An isoleucine near the end of a helix marks this site on small ribosomal subunit protein uS19: the starting nanobody (VHH) both packs against its side chain and hydrogen bonds to its backbone.

Target sequence: MSRSVKKPPFCAPHVLRLANRVIASNRTSVVINIHSRSSVILNKFVGLTFGVYNGKTYVPVKVTDNIVGRKFGEFSPTRRFLGHAGDKKVSRKG

Starting nanobody: QVQLQESGGGLVQAGGSLRLSCTTSGRTFSILFISWFRQAPGEEREFVGAIEWNDGDPYYADSVKGRFTISRDNAKNTFYLQMNSLKTEDTAVYYCAARVLLLGRRPSLVFYWGQGTQVTVSS

Here is the predicted structure of the unmutated complex.
């Protein structure tokens, strides 16, 4: 028996809408620019590339099967704590 | 595994209307979208529009917005493409397709295609 609890992962409606249009039309080479850092990377996004905004630039994130279930923001550091060196987010997830 | 059959194509005068049907069967629980594409002679297959399997809002290519409408029957296994204000440029073979997410060792997205139905718009 599985111990996992199946809850719908959060994905912002505008991220879903943009991604669904790319998936449905088979335009998988398009970079999909999003601002939602808290959206969960879904299985159906594998093979797509998202530009994830970090407050300054859109950081490209190619979705592979090993990052499904994590959040987009994990791959686009914000650098908002530049004055707190010990609080810097590490980009080890890549 | 998923099978699709289009029908309803034919000859119609410019300015007229035509409704295409796409009947789905097989393992339909894995379908994400039903999409319509078209292909004119000598051209690449062009996206027309799509609807989510789970009753999402339809999407349309800019070239057909306001003229074409995608809907689904009450039994949920037949999809329609209502084409209004038809132009000679709409002449093509129209395909319905199912976008399926295959789960397994590596998730992948695949299309299952219908056979196509000819639409000819005469001036």
């Amino acid at each position: 028996m599985s111990r996992s609890v199946k809850k719908p992962p959060f994905c912002a409606p505008h991220v879903l809408r943009l991604a669904n249009r790319v998936i449905a039309s088979n335009r998988t080479s398009v970079v999909i620019n999003i601002h939602s850092r808290s959206s969960v990377i879904l299985n159906k996004f594998v093979g797509l590339t998202f530009g994830v905004y970090n407050g300054k630039t859109y950081v490209p994130v190619k979705v592979t099967d090993n990052i499904v279930g994590r959040k987009f923001g994990e791959f686009s550091p914000t650098r908002r704590f530049l004055g707190h060196a010990g609080d810097k987010k590490v980009s080890r997830k890549g | 595994q998923v099978q699709l059959q289009e029908s309803g194509g034919g000859l119609v005068q410019a300015g007229g209307s035509l409704r295409l049907s796409c009947t789905t069967s097989g393992r339909t629980f894995s379908i994400l979208f039903i999409s319509w594409f078209r292909q004119a002679p000598g051209e690449e297959r062009e996206f027309v529009g799509a609807i989510e399997w789970n009753d999402g809002d339809p999407y349309y290519a800019d070239s057909v917005k306001g003229r074409f409408t995608i809907s689904r029957d009450n039994a949920k296994n037949t999809f329609y493409l209502q084409m209004n204000s038809l132009k000679t440029e709409d002449t093509a073979v129209y395909y319905c397709a199912a976008r399926v997410l295959l789960l397994g060792r590596r998730p992948s997205l695949v299309f299952y295609w219908g056979q196509g139905t000819q639409v000819t718009v005469s001036s």

That residue is Ile23, and the target's Asn20, Arg21, Ala24, Ser25 and Asn26 lie around it, with Asn43, Lys44 and Asp65 extending the site. Numbering runs sequentially along each chain and follows no antibody scheme. All structures and outcomes here come from computational predictions assessed at the interface, and none is measured.

## Design 1: S108R

The binder's Ser108, in CDR3, makes no consistent contact with the target. Mutating it to arginine is predicted to help binding. Arg108 finds no lasting partner either, so the contacts do not explain the gain. The mutation is carried forward.

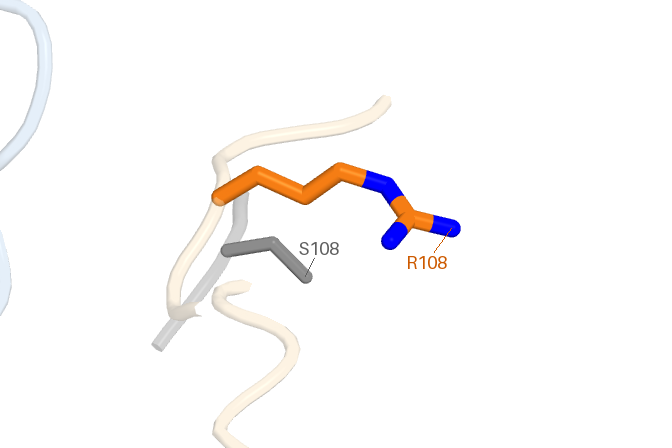
S108R has no target residue near enough to draw; close-ups show the old side chain in gray, the new one in orange and target residues in blue. Dashes in these pictures mark polar contacts in a single prediction; the text counts only contacts that most of the models share.

## Design 2: R99L

Arg99 in the binder's CDR3 lies against the target's Ile23 and hydrogen bonds to its backbone and to Asn26. The predicted verdict on R99L is greatly worsened binding, and the variant cannot be placed reliably on the target. Leucine is hydrophobic enough for Ile23, but probably fails because it lacks arginine's reach and hydrogen bond donors.

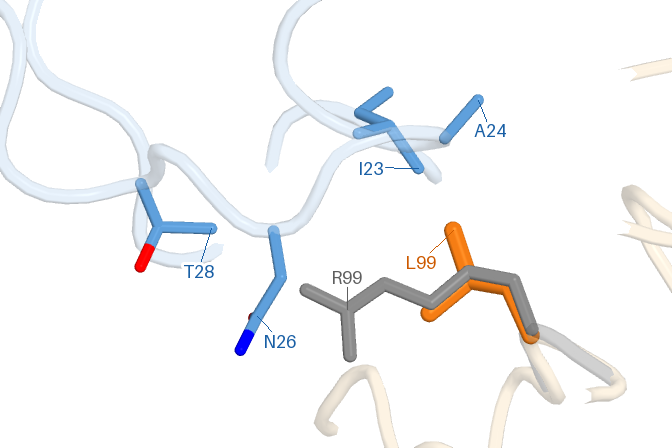
R99L is laid onto the earlier pose beside target Ile23, Ala24, Asn26 and Thr28.

## Design 3: Y59H

In the best design so far, Tyr59 of CDR2 rests against the target's Arg21. All told, the Y59H variant is expected to bind far more weakly. No dependable pose emerges, and the smaller, more polar histidine may offer too little nonpolar surface to the helix.

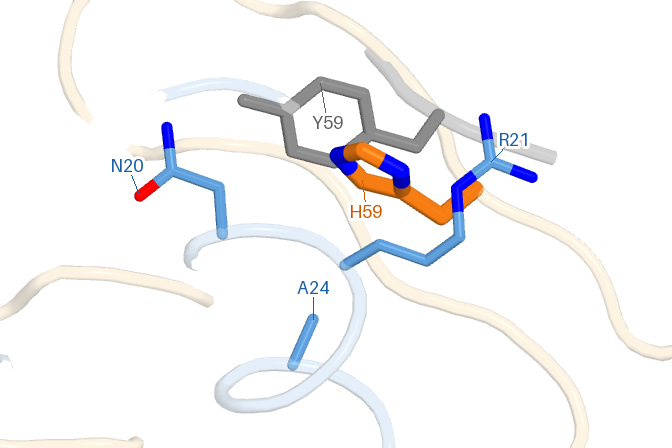
Y59H appears with target Asn20, Arg21 and Ala24.

## Design 4: P58L

Pro58, also in the binder's CDR2, has no regular target contact. For P58L, the computed call is far better. Leu58 makes no steady contact itself, but the backbone of the binder's Tyr60 gains a hydrogen bond to the target's Arg21. Removing proline's constraint plausibly lets this stretch settle against the helix. Leu58 is kept alongside Arg108.

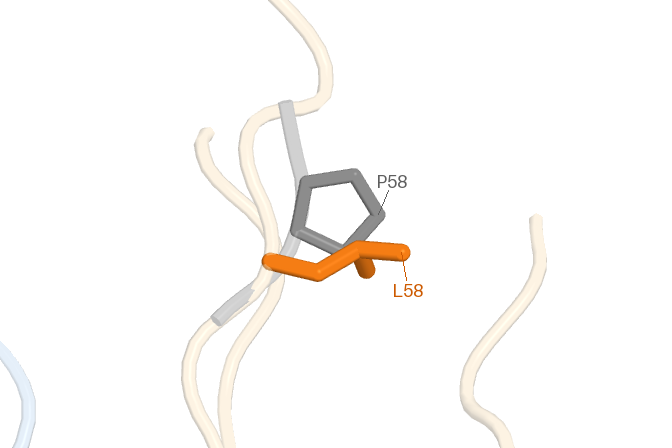
P58L is shown with no target residue in drawing range.

## Design 5: L32D, Y59W and R99S

The binder's Leu32, in CDR1, touches target Lys44, Tyr59 now covers Asn20 and Arg21, and Arg99 holds Ile23 and Asn26. The likely effect of these mutations is much weaker binding. The model finds no convincing pose. Losing Arg99 could be enough, given design 2, but the changes cannot be separated.

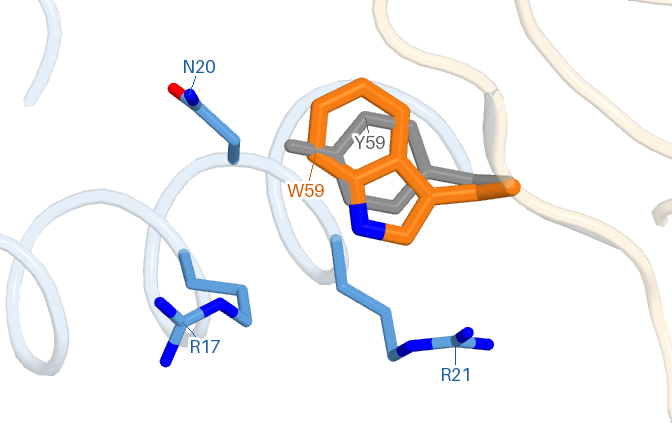
Y59W is overlaid on the earlier pose with target Arg17, Asn20 and Arg21.

## Design 6: Y59I

Here the binder's Tyr59, lying against target Asn20 and Arg21, changes alone. If Y59I is applied, binding is predicted to stay flat. Ile59 covers the same residues, although the binder's Leu101 loses contact with target Lys44. Nonpolar packing therefore seems to matter more here than an aromatic ring. Tyr59 stays.

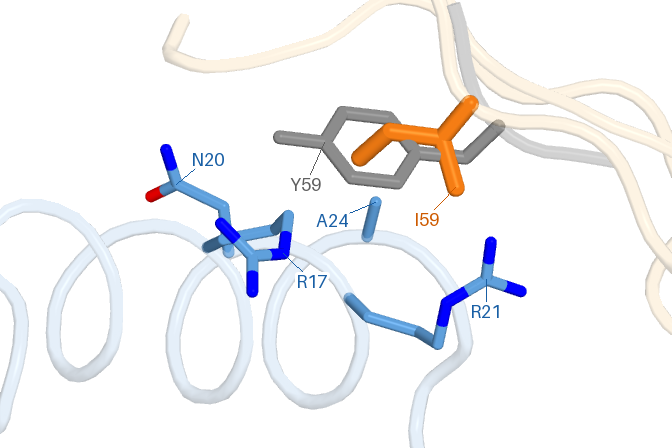
Y59I sits among target Arg17, Asn20, Arg21 and Ala24.

## Design 7: R99L with Leu58 present

The binder's Arg99 still bonds to the target's Ile23 backbone and Asn26. Evaluated in this newer background, R99L severely hurts predicted binding. Again no reliable pose forms, suggesting that the gain in CDR2 cannot make up for those hydrogen bonds.

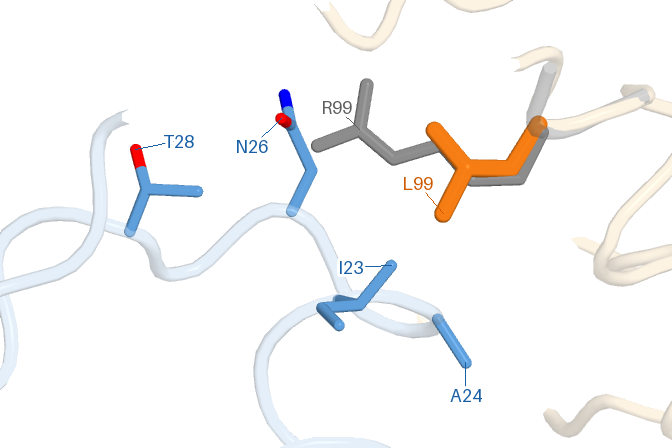
R99L is placed on the earlier pose near target Ile23, Ala24, Asn26 and Thr28.

## Design 8: R105L

Arg105 in the binder's CDR3 only grazes the target's Asp65. The modelled verdict on R105L is roughly steady binding. Leucine makes the same marginal contact, so the opposite charges apparently contribute little. Arg105 is retained.

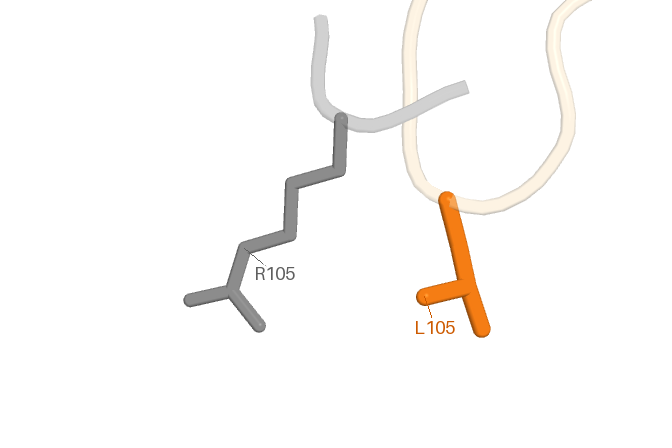
R105L appears without target residues, none being close enough to draw.

## Design 9: E52D, R99Y and R108K

The binder's Glu52, in CDR2, now just brushes target Asn20 and Lys44, Arg99 engages Ile23 and Asn26, and Arg108 has no steady partner. Taken together, the mutations are predicted to weaken binding greatly, and the pose is unresolved. E52D and R108K preserve charge, leaving R99Y the main suspect, though it is not isolated.

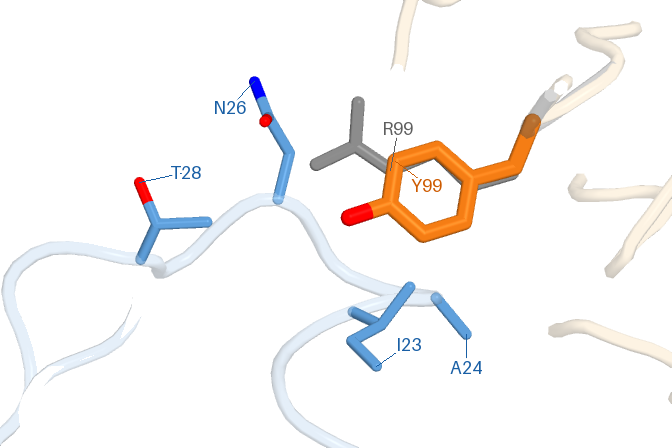
R99Y is superimposed on the earlier pose with target Ile23, Ala24, Asn26 and Thr28.

## Design 10: F29D, S30G and P107T

The binder's Phe29 and Ser30, in CDR1, make no sustained target contact, while Pro107 in CDR3 leans on target Asp65. For this combination, the computed call is better.

Thr107 packs against the target's Val46 and hydrogen bonds to Asp65 through both backbone and side chain. Threonine supplies a backbone NH and a hydroxyl, which proline lacks and a carboxylate readily accepts bonds from. Asp29 and Gly30 remain off the interface, so P107T is a plausible source of the gain, but it is not tested alone. All three mutations are carried forward.

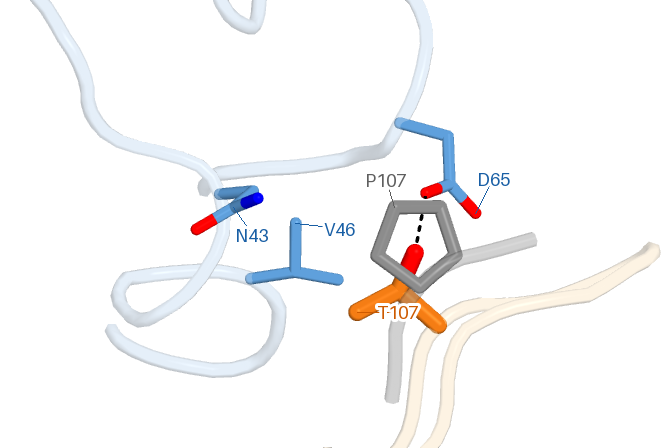
P107T is shown with target Asn43, Val46 and Asp65.

## Design 11: T107S

The binder's new Thr107 touches target Val46 and bonds to Asp65. With T107S, binding is expected to get neither stronger nor weaker. Serine preserves these contacts, which suggests that threonine's methyl group is dispensable. The best design so far keeps Thr107.

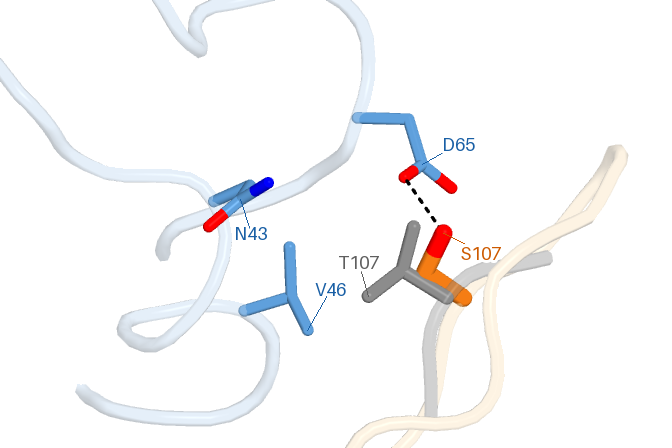
T107S lies beside target Asn43, Val46 and Asp65.

## Design 12: F33P

Phe33 in the binder's CDR1 spreads across target Asn20, Ile23 and Ala24. If F33P is applied, predicted binding goes down sharply. Pro33 has no stable contact and the pose shifts, separating the binder's Tyr59 from target Arg17 and breaking the bond from Arg99 to target Asn26. Both the lost ring and proline's backbone restriction may contribute.

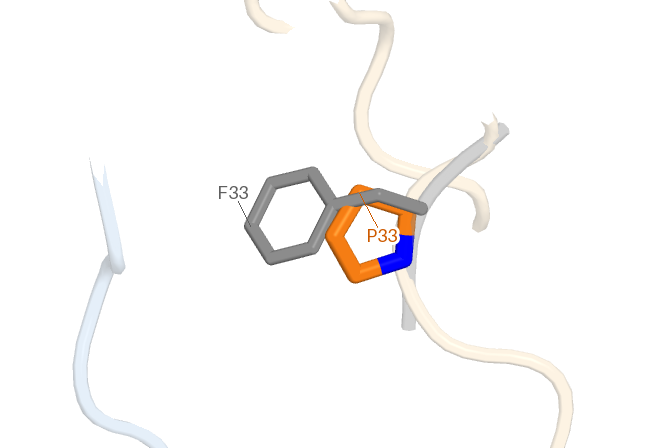
F33P is shown with the old binder laid onto the new pose and no target residue near enough to draw.

## Design 13: F33V, E52W and R99W

The binder's Phe33 and Arg99 both meet target Ile23 and its neighbours, while Glu52 skims Asn20 and Lys44. Evaluated together, these mutations badly hurt modelled binding. The nanobody adopts a different pose, with Val33 on target Leu82, Trp52 on Pro77 and Leu82, and Trp99 on Phe81 and Ala85. These contacts probably reflect loss of the original site, and no single mutation can be blamed.

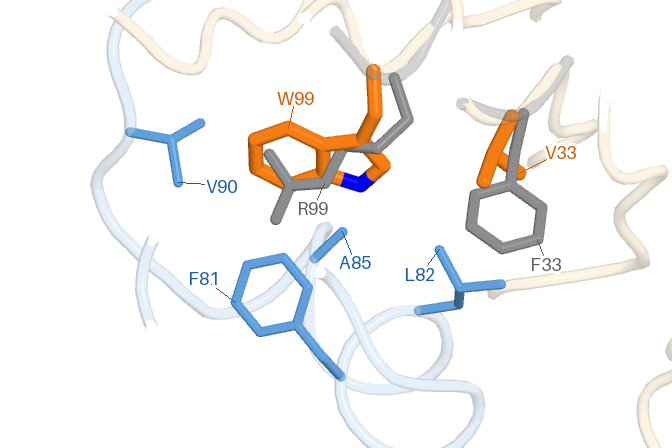
R99W and F33V appear with target Phe81, Leu82, Ala85 and Val90, the old binder laid onto the new pose.

## Design 14: Y59E

In the best design so far, Tyr59 packs along target Arg17, Asn20 and Arg21 and hydrogen bonds to Asn20. The predicted verdict on Y59E is much worse binding. Glu59 touches Arg21 and forms a salt bridge with it, but gives up the other contacts, and the binder's Tyr60 loses its backbone bond to Arg21. As with histidine, a more polar side chain seems a poor substitute for broad packing, even when its charge is complementary.

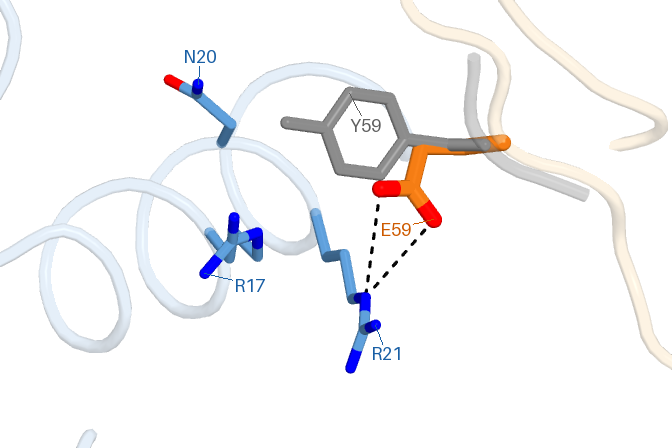
Y59E is drawn with target Arg17, Asn20 and Arg21.

## Design 15: R105H

The binder's Arg105 remains at the fringe of target Asp65. Overall, the R105H variant is predicted to bind about the same. Histidine scarcely reaches Asp65 either, consistent with a peripheral position, and the mutation is not kept.

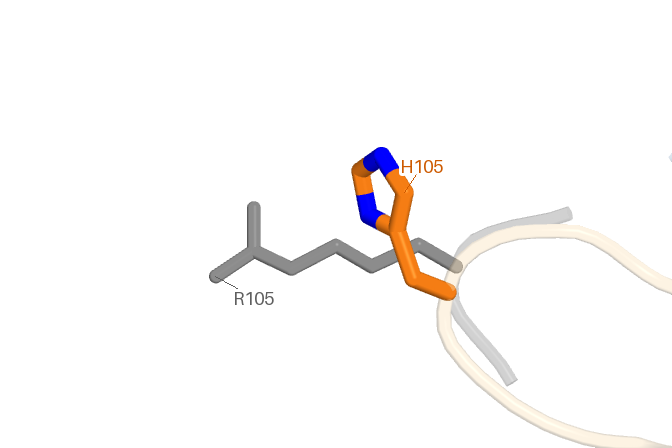
R105H has no target residue within drawing distance.

## Design 16: S35R, L103V and F111Y

Ser35 in the binder's CDR1 hydrogen bonds to the backbone of target Ala24. In CDR3, Leu103 lightly touches target Asn43 and Phe111 rests on Asn26. The computed call on these mutations is far worse, with no trustworthy pose. Arginine may be too bulky for serine's place against the helix, though the other changes could also be responsible.

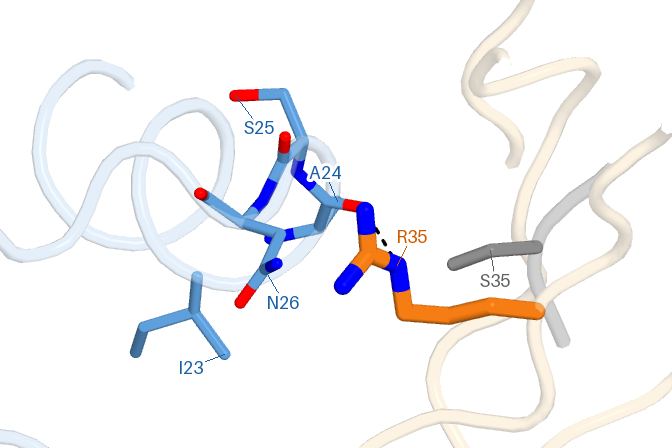
S35R appears beside target Ile23, Ala24, Ser25 and Asn26.

## Design 17: L58Y, R99I and L101Q

The binder's Leu58 now bonds through its backbone to target Arg17, Arg99 holds Ile23 and Asn26, and Leu101 in CDR3 lies against Asn43 and Lys44. The expected effect is that binding gets far weaker. No clear pose is found. This matches every other replacement of Arg99, so it says little about Tyr58 or Gln101 individually.

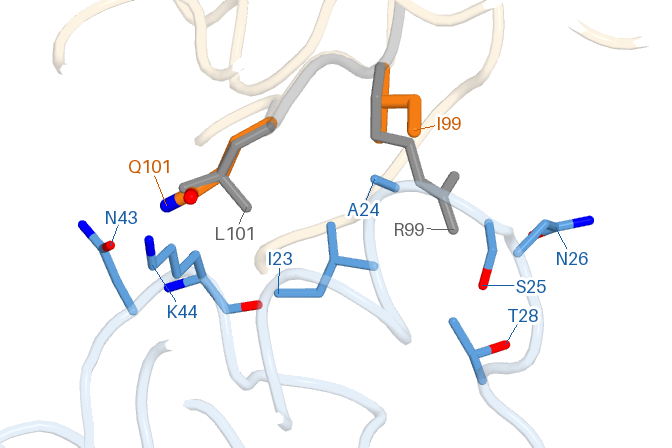
R99I and L101Q are laid onto the earlier pose with target residues including Ile23, Asn26, Asn43 and Lys44.

## Design 18: L103R

The binder's Leu103 makes only glancing contact with target Asn43. If L103R is applied, predicted binding stays about level. Arg103 packs more fully against Asn43, but extra contact at this edge apparently adds little. Leu103 stays.

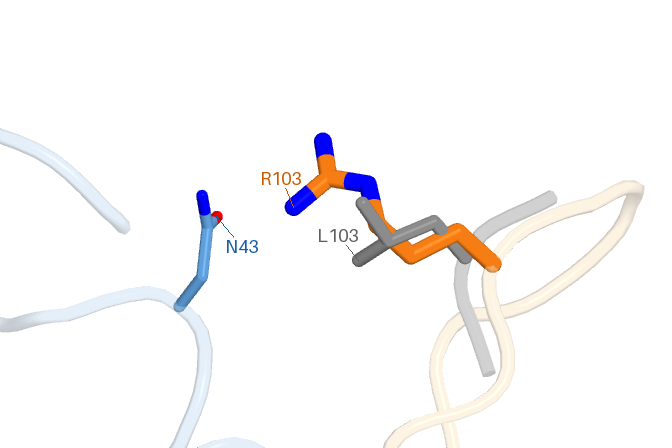
L103R is shown next to target Asn43.

## The best design and what the target favors

Design 10 is the best overall and is predicted to bind far better than the start. It carries F29D, S30G, P58L, P107T and S108R.

Final nanobody: QVQLQESGGGLVQAGGSLRLSCTTSGRTDGILFISWFRQAPGEEREFVGAIEWNDGDLYYADSVKGRFTISRDNAKNTFYLQMNSLKTEDTAVYYCAARVLLLGRRTRLVFYWGQGTQVTVSS

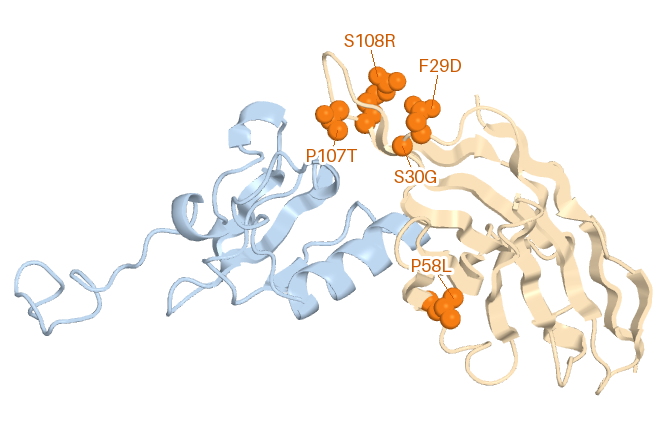
The final complex shows the target in pale blue and the binder in pale orange, with side chains that differ from the start as orange spheres.

The predictions favor a binder built around the target's Ile23. Arg99 supplies a long side chain that donates hydrogen bonds to the Ile23 backbone and Asn26, while Phe33 lays a broad hydrophobic face on the helix. Around them, the binder's small Ser35 bonds to target Ala24, and Leu32, Phe37, Phe47, Leu101, Leu109 and Phe111 add packing, although none of these supporting positions is tested alone.

Along the target's Arg17 to Arg21, the models prefer tyrosine or isoleucine at binder position 59, and leucine over proline at 58. Facing target Asp65, threonine or serine at 107 offers suitable backbone and hydroxyl donors. Arginine is favored over serine at 108 for no evident structural reason, and positions 103 and 105 tolerate the substitutions tried.

The predictions argue against replacing Arg99, putting proline at 33, or using histidine or glutamate at 59, and more tentatively against bulk at 35. They favor keeping broad packing and backbone hydrogen bonds along this helix over trading them for a salt bridge.